User: The target is an LLH family phage holin from Brevibacillus, and the binder is a nanobody.

Target sequence: MVTFLKGKIKKEHALRAVQYAEQAFVHLKGSEKYNEAVKYFVASMTRNKIKVTDEEVKALIESTHREWKDELNKQIK

Starting nanobody: EVQLVESGGGLVQTGDSLRLSCAASGSTSDILFMAWFRQAPGKQRELVARVFDDGDTEYADFAKVRFTISRDTAKQTVYLQMSSLRPEDTAVYYCAVFSSGRLYWGQGTQVTVSS

Predicted complex (target, then binder):
């Protein structure tokens, strides 16, 4: 239960990070947008006292970005 | 839906201080953070500072010493106090609000710092 809720919180904050980076930095290269999303997410985890590894951060941001892109493509279609 | 009204920009001299204000209205109950961005001529828009709903702040490296962001939660107004202004601070400053996964923008206010 706690692990499930913690995973849900991490994913919610990862979505916020991706949404923020995509909207705030439209003109940056994809790698630079990625770095901004990671920066936002890590700061978010620190504020909430949630521990994350570098590998977990990468996995969450990348999977969340893919899901976000897929959802946008459905709506635009 | 959030509407933003900025004020406080202008022409100042090197070394001066200036305070920007931005009032948010509309659906303001879900604001996660309020922020200031700036865009100088020929450059990309960059974050200056943001303040979260719990009062935490984050600053760009160039802003950490000379700028202070603050928020009046009752008025849903964000301020940027800029001190020791330099010509390189010349830019359009944009208020932004991140709410419910969307980033809302003000119209921008010009800050010009002369030598």
């Amino acid at each position: 239960m706690v692990t499930f809720l913690k995973g849900k919180i991490k994913k919610e904050h990862a979505l916020r990070a991706v949404q923020y980076a995509e909207q705030a930095f439209v003109h940056l290269k994809g790698s630079e947008k990625y770095n901004e999303a990671v920066k936002y997410f890590v700061a978010s985890m620190t504020r909430n006292k949630i521990k994350v590894t570098d590998e977990e951060v990468k996995a969450l941001i990348e999977s969340t970005h893919r899901e976000w892109k897929d959802e946008l493509n459905k709506q635009i279609k | 839906e959030v509407q933003l009204v900025e004020s406080g920009g202008g022409l100042v001299q090197t070394g001066d201080s200036l305070r920007l204000s931005c009032a948010a209205s509309g659906s303001t109950s879900d604001i996660l953070f309020m922020a200031w961005f700036r865009q100088a001529p020929g450059k990309q828009r960059e974050l200056v500072a943001r303040v979260f709903d719990d009062g935490d702040t984050e600053y760009a490296d160039f802003a950490k010493v000379r700028f202070t962001i603050s928020r009046d939660t009752a008025k849903q107004t964000v301020y940027l106090q800029m001190s020791s202004l330099r010509p390189e601070d010349t830019a359009v400053y944009y208020c932004a609000v991140f709410s419910s996964g969307r980033l809302y923008w003000g119209q921008g206010t010009q800050v010009t710092v002369s030598s």

How does the starting design sit?

Expert: It lies against a mostly helical surface. All structures and outcomes here are computed, with no experimental check. Numbering runs sequentially along each chain, not by an antibody scheme.

Binder Phe33, Phe37 and Phe98 gather around target Tyr20, to which binder Arg50 forms a hydrogen bond. CDR2 meets target Arg47, the CDR3 backbone hydrogen-bonds to target Gln23, and the framework touches target Ala24, Phe25 and Leu28. This design is the incumbent, the running best on which each trial builds.

User: What does p.Phe52Leu do in CDR2?

Expert: The modelled interface holds about level, so the incumbent stays. Leucine rests against target Arg47 as phenylalanine does, suggesting that this contact needs no aromatic ring.

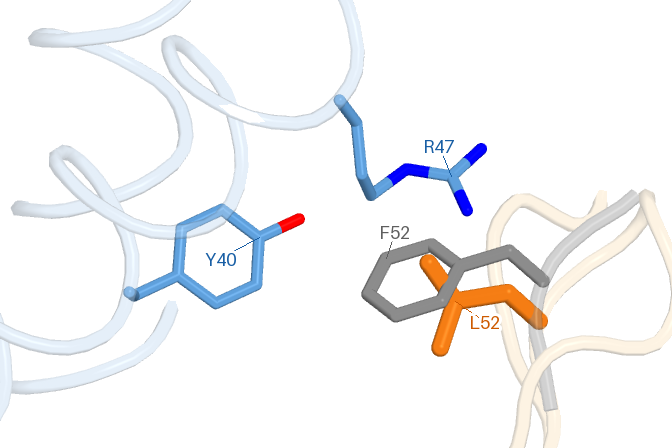
The edit p.Phe52Leu beside target Tyr40 and Arg47, with the old side chain gray, the new one orange and target residues blue. In every panel, a dashed line is a polar contact in that particular model; the discussion ignores those that don't recur across predictions.

User: And p.Asp56Arg, p.Glu58Gly and p.Arg102Ser together?

Expert: The modelled interface deteriorates sharply. In the incumbent, binder Asp56 lies against target Arg47, binder Glu58 forms a salt bridge with it, and binder Arg102 grazes target Gln23. The variant has no reliable placement. Removing two acids and adding a positive charge beside an arginine is a plausible cause, though this trial cannot separate the edits.

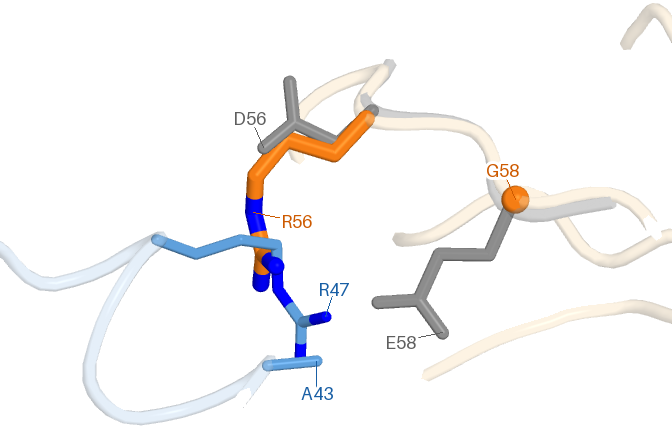
The edits p.Asp56Arg and p.Glu58Gly, overlaid on the incumbent's pose near target Ala43 and Arg47.

User: What about p.Arg102Lys in CDR3?

Expert: The modelled interface is essentially unchanged, and the edit is not kept. Both side chains are positive, and both only brush target Gln23.

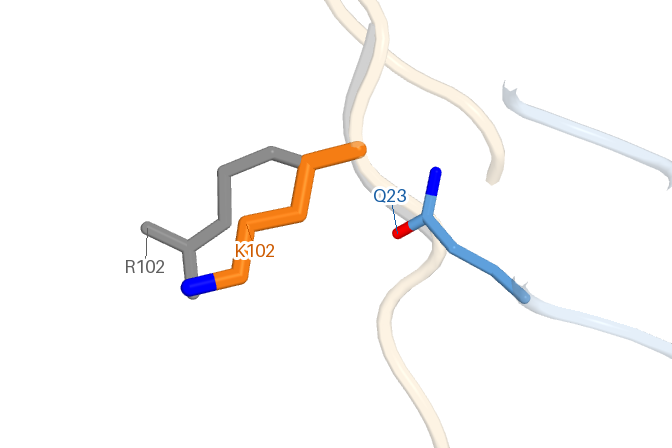
The edit p.Arg102Lys beside target Gln23.

User: How does p.Leu32Met fare in CDR1?

Expert: It leaves the modelled interface much as it is, so the incumbent stands. Leucine skims target Arg16 and Tyr40, while the flexible methionine settles against that arginine without any clear benefit.

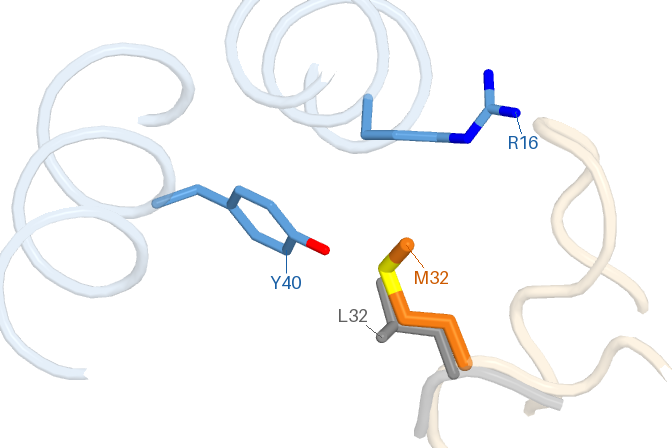
The edit p.Leu32Met with target Arg16 and Tyr40.

User: What comes of combining p.Phe33Leu, p.Phe98Trp and p.Gly101Thr?

Expert: The modelled interface deteriorates. Binder Phe33 normally touches target Tyr20 and Tyr40, binder Phe98 spans target Arg16, Gln19 and Tyr20, and the backbone of binder Gly101 bonds to target Gln23. The variant's position is uncertain. Reshaping two neighbours of target Tyr20 may spoil the fit, but no edit is isolated.

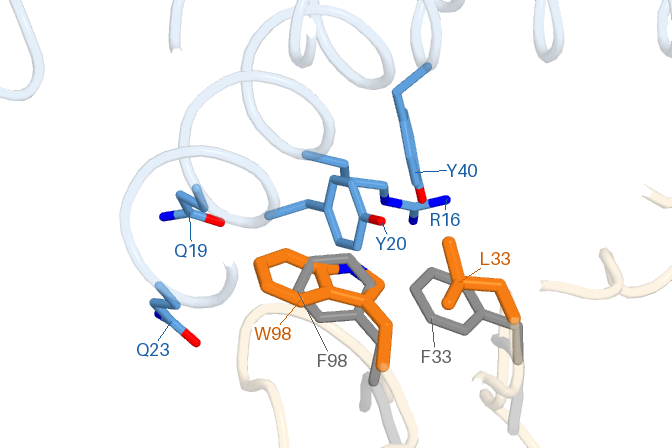
The edits p.Phe98Trp and p.Phe33Leu among target Arg16, Gln19, Tyr20, Gln23 and Tyr40.

User: And p.Glu58Asp with p.Phe98Ile and p.Gly101His?

Expert: Again the modelled interface deteriorates. These edits shorten the acid that reaches target Arg47, remove a ring beside target Tyr20, and add a side chain where the backbone meets target Gln23. Without a dependable pose, the contacts cannot show which matters.

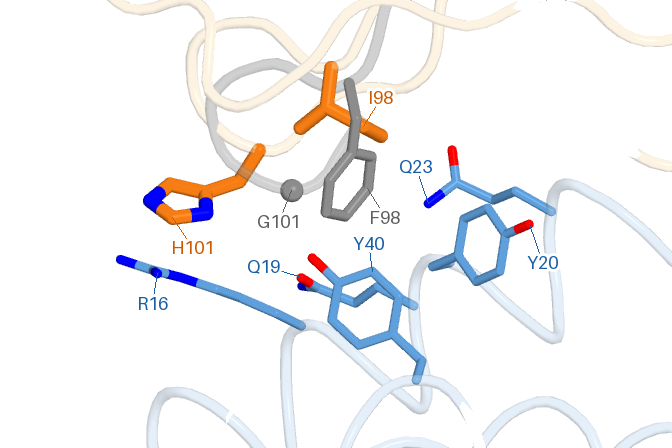
The edits p.Phe98Ile and p.Gly101His, overlaid on the incumbent's pose with target Arg16, Gln19, Tyr20, Gln23 and Tyr40.

User: What happens with p.Arg50Trp, p.Gly101Ser and p.Leu103Phe?

Expert: There is a large deterioration in the modelled interface. The incumbent's Arg50 hydrogen-bonds to target Tyr20 and lies against target Tyr40, while its Gly101 and Leu103 hold target Gln23 through their backbones. The variant finds no convincing position. Tryptophan may be unable to reproduce arginine's polar reach, although the CDR3 edits could also contribute.

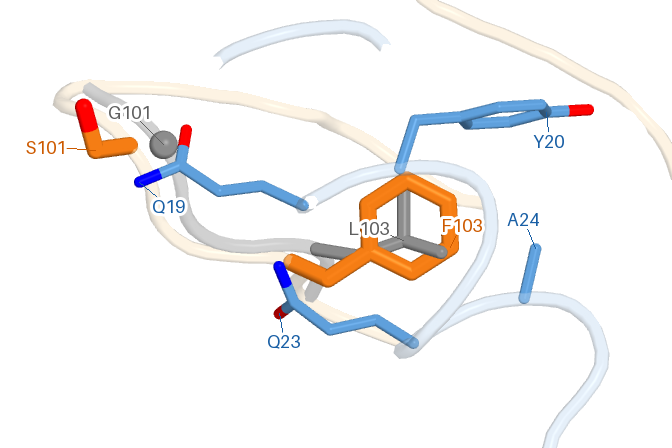
The edits p.Leu103Phe and p.Gly101Ser, overlaid on the incumbent's pose with target Gln19, Tyr20, Gln23 and Ala24.

User: What does p.Glu58Lys do alone?

Expert: The modelled interface deteriorates severely. A salt bridge partner of target Arg47 becomes positive, and the nanobody can no longer be placed reliably. The likely reason is that attraction gives way to repulsion.

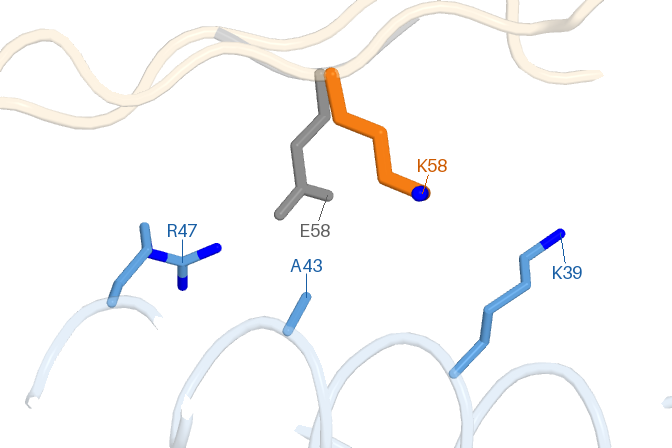
The edit p.Glu58Lys, overlaid on the incumbent's pose near target Lys39, Ala43 and Arg47.

User: How about p.Leu32Ile?

Expert: The modelled interface improves, and this variant becomes the incumbent. Isoleucine sits against target Arg16, which leucine only skims, while binder Phe37 loses its contact with target Phe25. Methionine reaches the same arginine without a gain, so that contact alone is no explanation. Isoleucine's branching near the backbone may help steady CDR1.

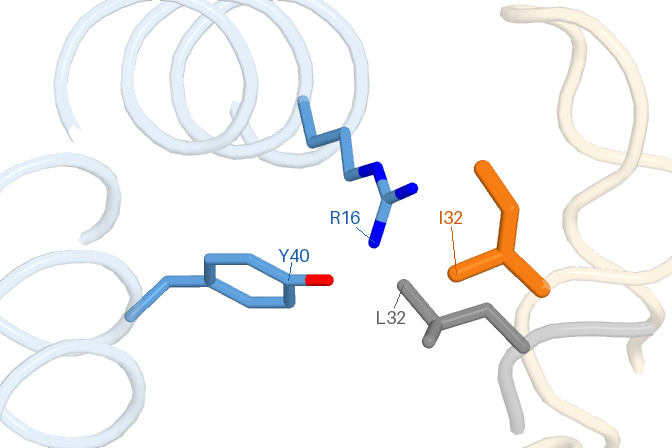
The edit p.Leu32Ile with target Arg16 and Tyr40.

User: What follows from p.Asp56Gly?

Expert: The modelled interface improves, so the incumbent now carries Ile32 and Gly56. In the previous incumbent, binder Asp56 both touches target Arg47 and forms a salt bridge with it, whereas glycine makes no lasting contact. The contacts do not explain the gain, though glycine might let CDR2 turn more comfortably.

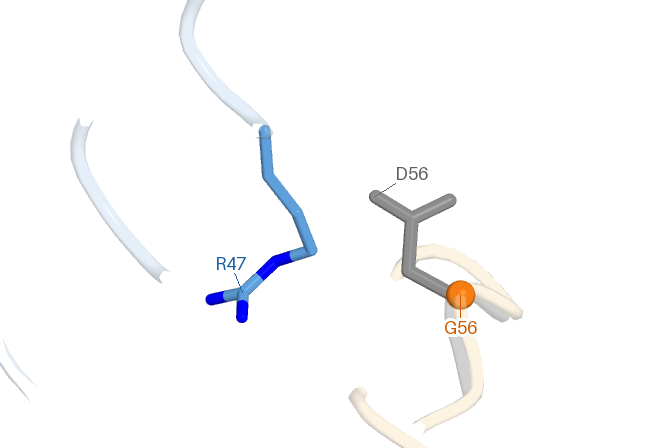
The edit p.Asp56Gly beside target Arg47.

User: And p.Arg50Ile in CDR2?

Expert: The modelled interface deteriorates steeply, with no trustworthy pose remaining. Isoleucine's side chain cannot hydrogen-bond to target Tyr20 and has less reach toward target Tyr40. As a lone edit, it points to binder Arg50 as an anchor.

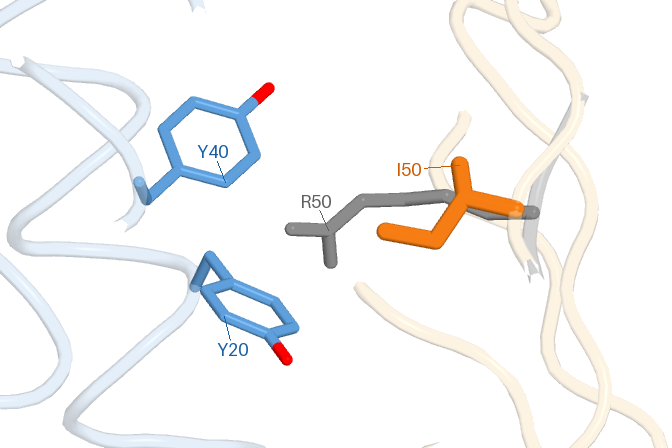
The edit p.Arg50Ile, overlaid on the incumbent's pose with target Tyr20 and Tyr40.

User: What about p.Arg50Lys, p.Phe52Leu and p.Leu103Tyr?

Expert: Together they make the modelled interface deteriorate greatly, and the placement is unresolved. Lysine keeps the charge near target Tyr20 but lacks arginine's flat, hydrogen-bonding head. Binder Phe52, now touching target Tyr40 and Arg47, loses its ring, and binder position 103 grows beside target Gln23 and Ala24. Since p.Phe52Leu is neutral in the starting design, the other two edits are likelier causes.

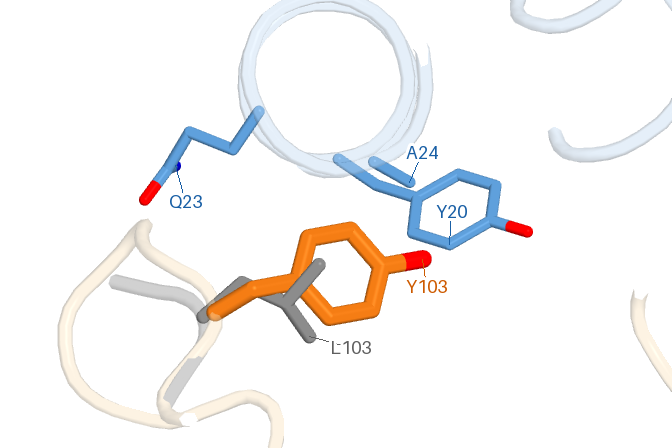
The edit p.Leu103Tyr, overlaid on the incumbent's pose with target Tyr20, Gln23 and Ala24.

User: How do p.Phe33Trp, p.Glu58Leu and p.Gly101Met fare?

Expert: The modelled interface deteriorates heavily. The acid paired with target Arg47 disappears, and bulk is added near target Tyr20, Tyr40 and Gln23. Lost charge or crowding could be responsible, but the variant's pose is too uncertain to tell.

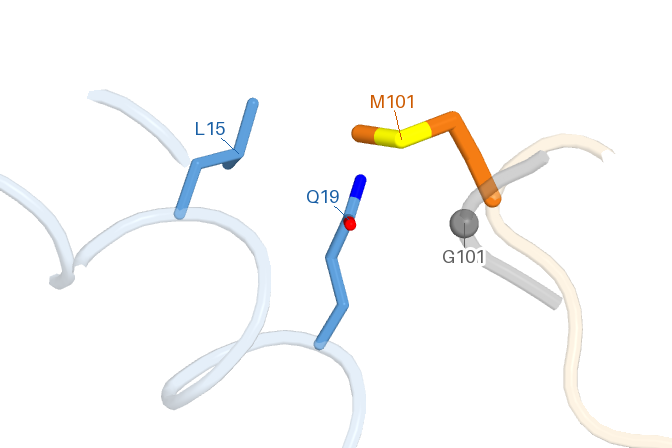
The edit p.Gly101Met, overlaid on the incumbent's pose near target Leu15 and Gln19.

User: What does p.Phe98Trp do by itself?

Expert: The modelled interface deteriorates. In this CDR3 position, tryptophan keeps phenylalanine's contacts with target Arg16, Gln19 and Tyr20 and also reaches target Gln23. Wider contact need not mean a better fit, and the larger ring may sit awkwardly against the helix.

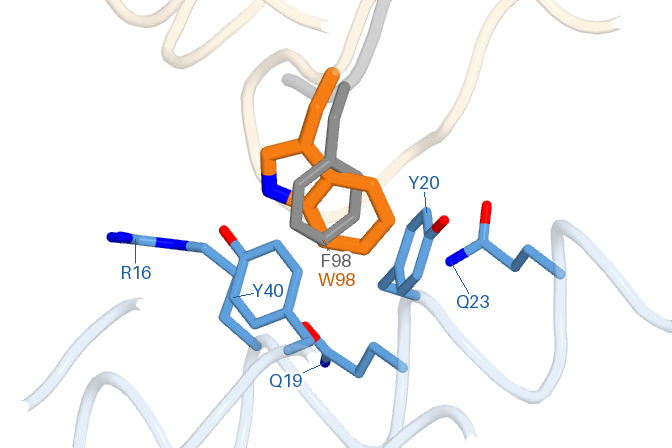
The edit p.Phe98Trp among target Arg16, Gln19, Tyr20, Gln23 and Tyr40.

User: And p.Phe98Tyr?

Expert: Here too the modelled interface deteriorates. Tyrosine touches target Arg16 and Tyr20 and hydrogen-bonds to their backbones, but no longer rests on target Gln19. Binder Phe52 also loses target Tyr40. Accommodating the hydroxyl may cost more than its bonds return.

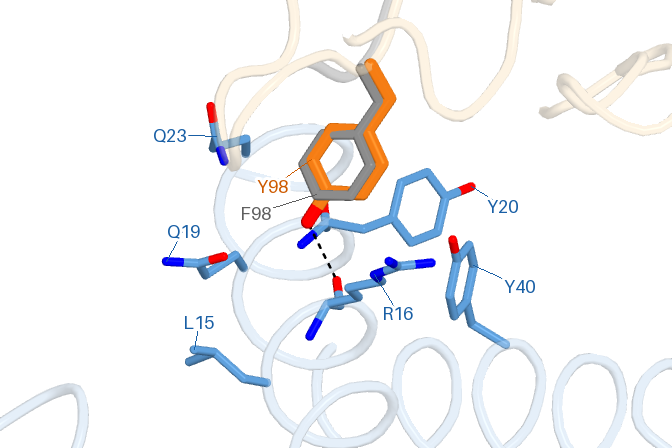
The edit p.Phe98Tyr among target Leu15, Arg16, Gln19, Tyr20, Gln23 and Tyr40.

User: What is the effect of p.Glu58Tyr?

Expert: A deterioration of the modelled interface. Tyrosine trades the salt bridge to target Arg47 for contact with target Ala43. Meanwhile binder Asp54 pairs with that arginine, and binder Phe37 regains target Phe25. This compensation, along with the absence of a positive charge, may explain why the setback is milder than with lysine.

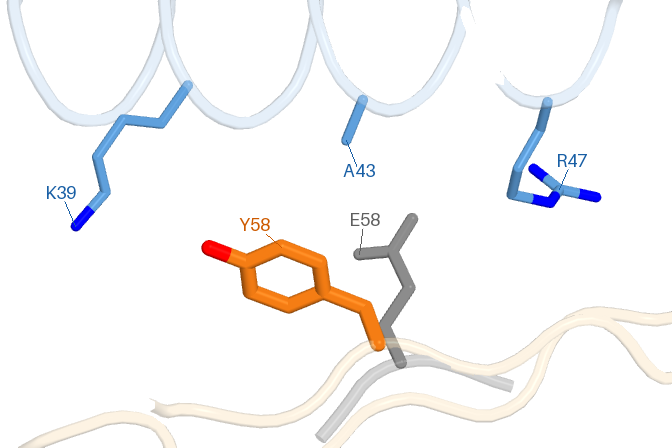
The edit p.Glu58Tyr near target Lys39, Ala43 and Arg47.

User: What happens with p.Phe52Asp, p.Phe98Asp and p.Leu103Ile?

Expert: The modelled interface improves, and all three edits join the incumbent. Binder Asp52 gives up target Tyr40 but stays against target Arg47, now with a salt bridge. Binder Asp98 has no persistent target contact, unlike the ring it replaces. Binder Ile103 keeps the backbone bond and packing with target Gln23 but leaves target Ala24.

Elsewhere, binder Asp53 gains a salt bridge to target Arg16, binder Phe37 recovers target Phe25, and binder Arg50 comes close to the similarly charged target Arg47. Better overall charge matching is a reasonable inference, but no single edit can take the credit.

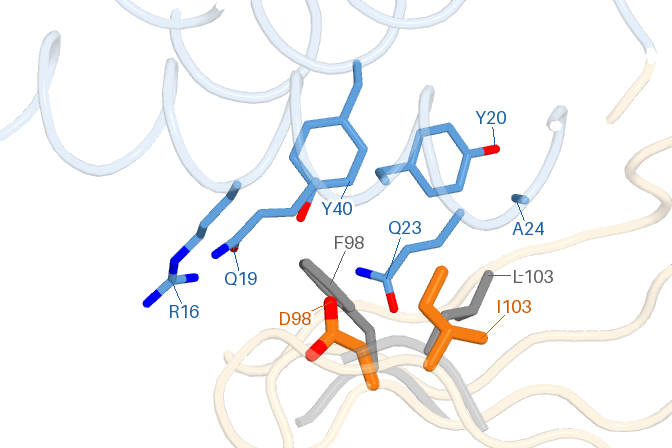
The edits p.Leu103Ile and p.Phe98Asp with target Arg16, Gln19, Tyr20, Gln23, Ala24 and Tyr40.

User: How does p.Arg50Ile behave in this background?

Expert: The modelled interface again deteriorates sharply, leaving no credible pose. The edit removes a positive charge near target Arg47, but the contacts of binder Arg50 with target Tyr20 and Tyr40 apparently outweigh any such relief.

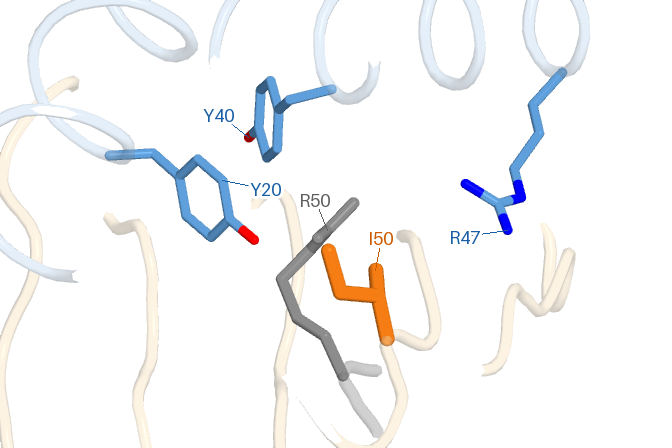
The edit p.Arg50Ile, overlaid on the incumbent's pose with target Tyr20, Tyr40 and Arg47.

User: And p.Asp53Phe in CDR2?

Expert: The modelled interface deteriorates by a wide margin. The salt bridge to target Arg16 becomes a glancing touch, and binder Ile32 loses its contact with that residue too. The acid may hold the arginine where CDR1 can meet it.

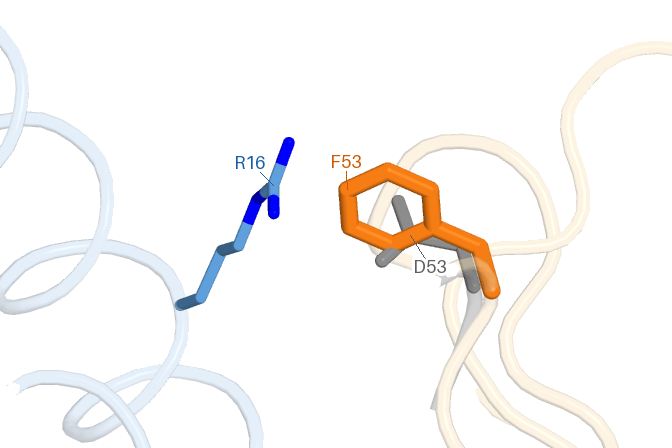
The edit p.Asp53Phe beside target Arg16.

User: Which design is best overall?

Expert: The incumbent carrying p.Leu32Ile, p.Phe52Asp, p.Asp56Gly, p.Phe98Asp and p.Leu103Ile. Its modelled interface is greatly improved over the start and is predicted with confidence.

Final sequence: EVQLVESGGGLVQTGDSLRLSCAASGSTSDIIFMAWFRQAPGKQRELVARVDDDGGTEYADFAKVRFTISRDTAKQTVYLQMSSLRPEDTAVYYCAVDSSGRIYWGQGTQVTVSS

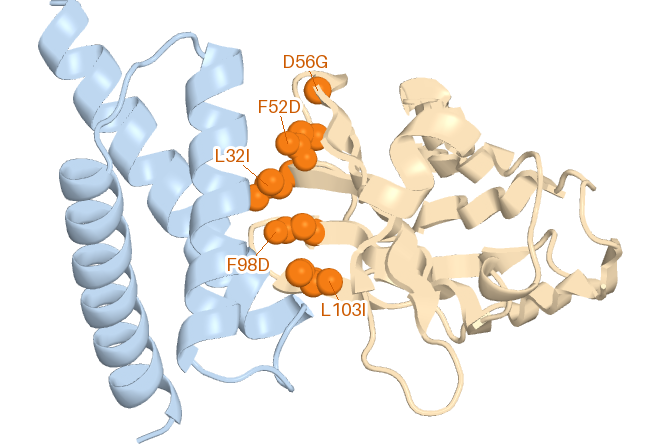
The whole final complex, with the target pale blue, the binder pale orange and side chains that differ from the start as orange spheres.

User: What does this target want from a binder?

Expert: The predictions favor acidic side chains facing its arginines: binder Asp52, Asp54 and Glu58 around target Arg47, and binder Asp53 at target Arg16, with binder Ile32 packed alongside. An acid is not needed everywhere, since glycine does better at binder position 56.

At the centre, they favor binder Arg50 and the aromatic Phe33 against target Tyr20 and Tyr40, although Phe33 is never edited alone. The framework rings Phe37 and Trp105, both unedited, cover target Ala24. Binder Gly101 and Ile103 hold target Gln23 through their backbones.

The predictions argue against replacing binder Arg50, removing the acid at binder position 53 or 58, or enlarging the ring at binder position 98, which needs no steady target contact in the best design.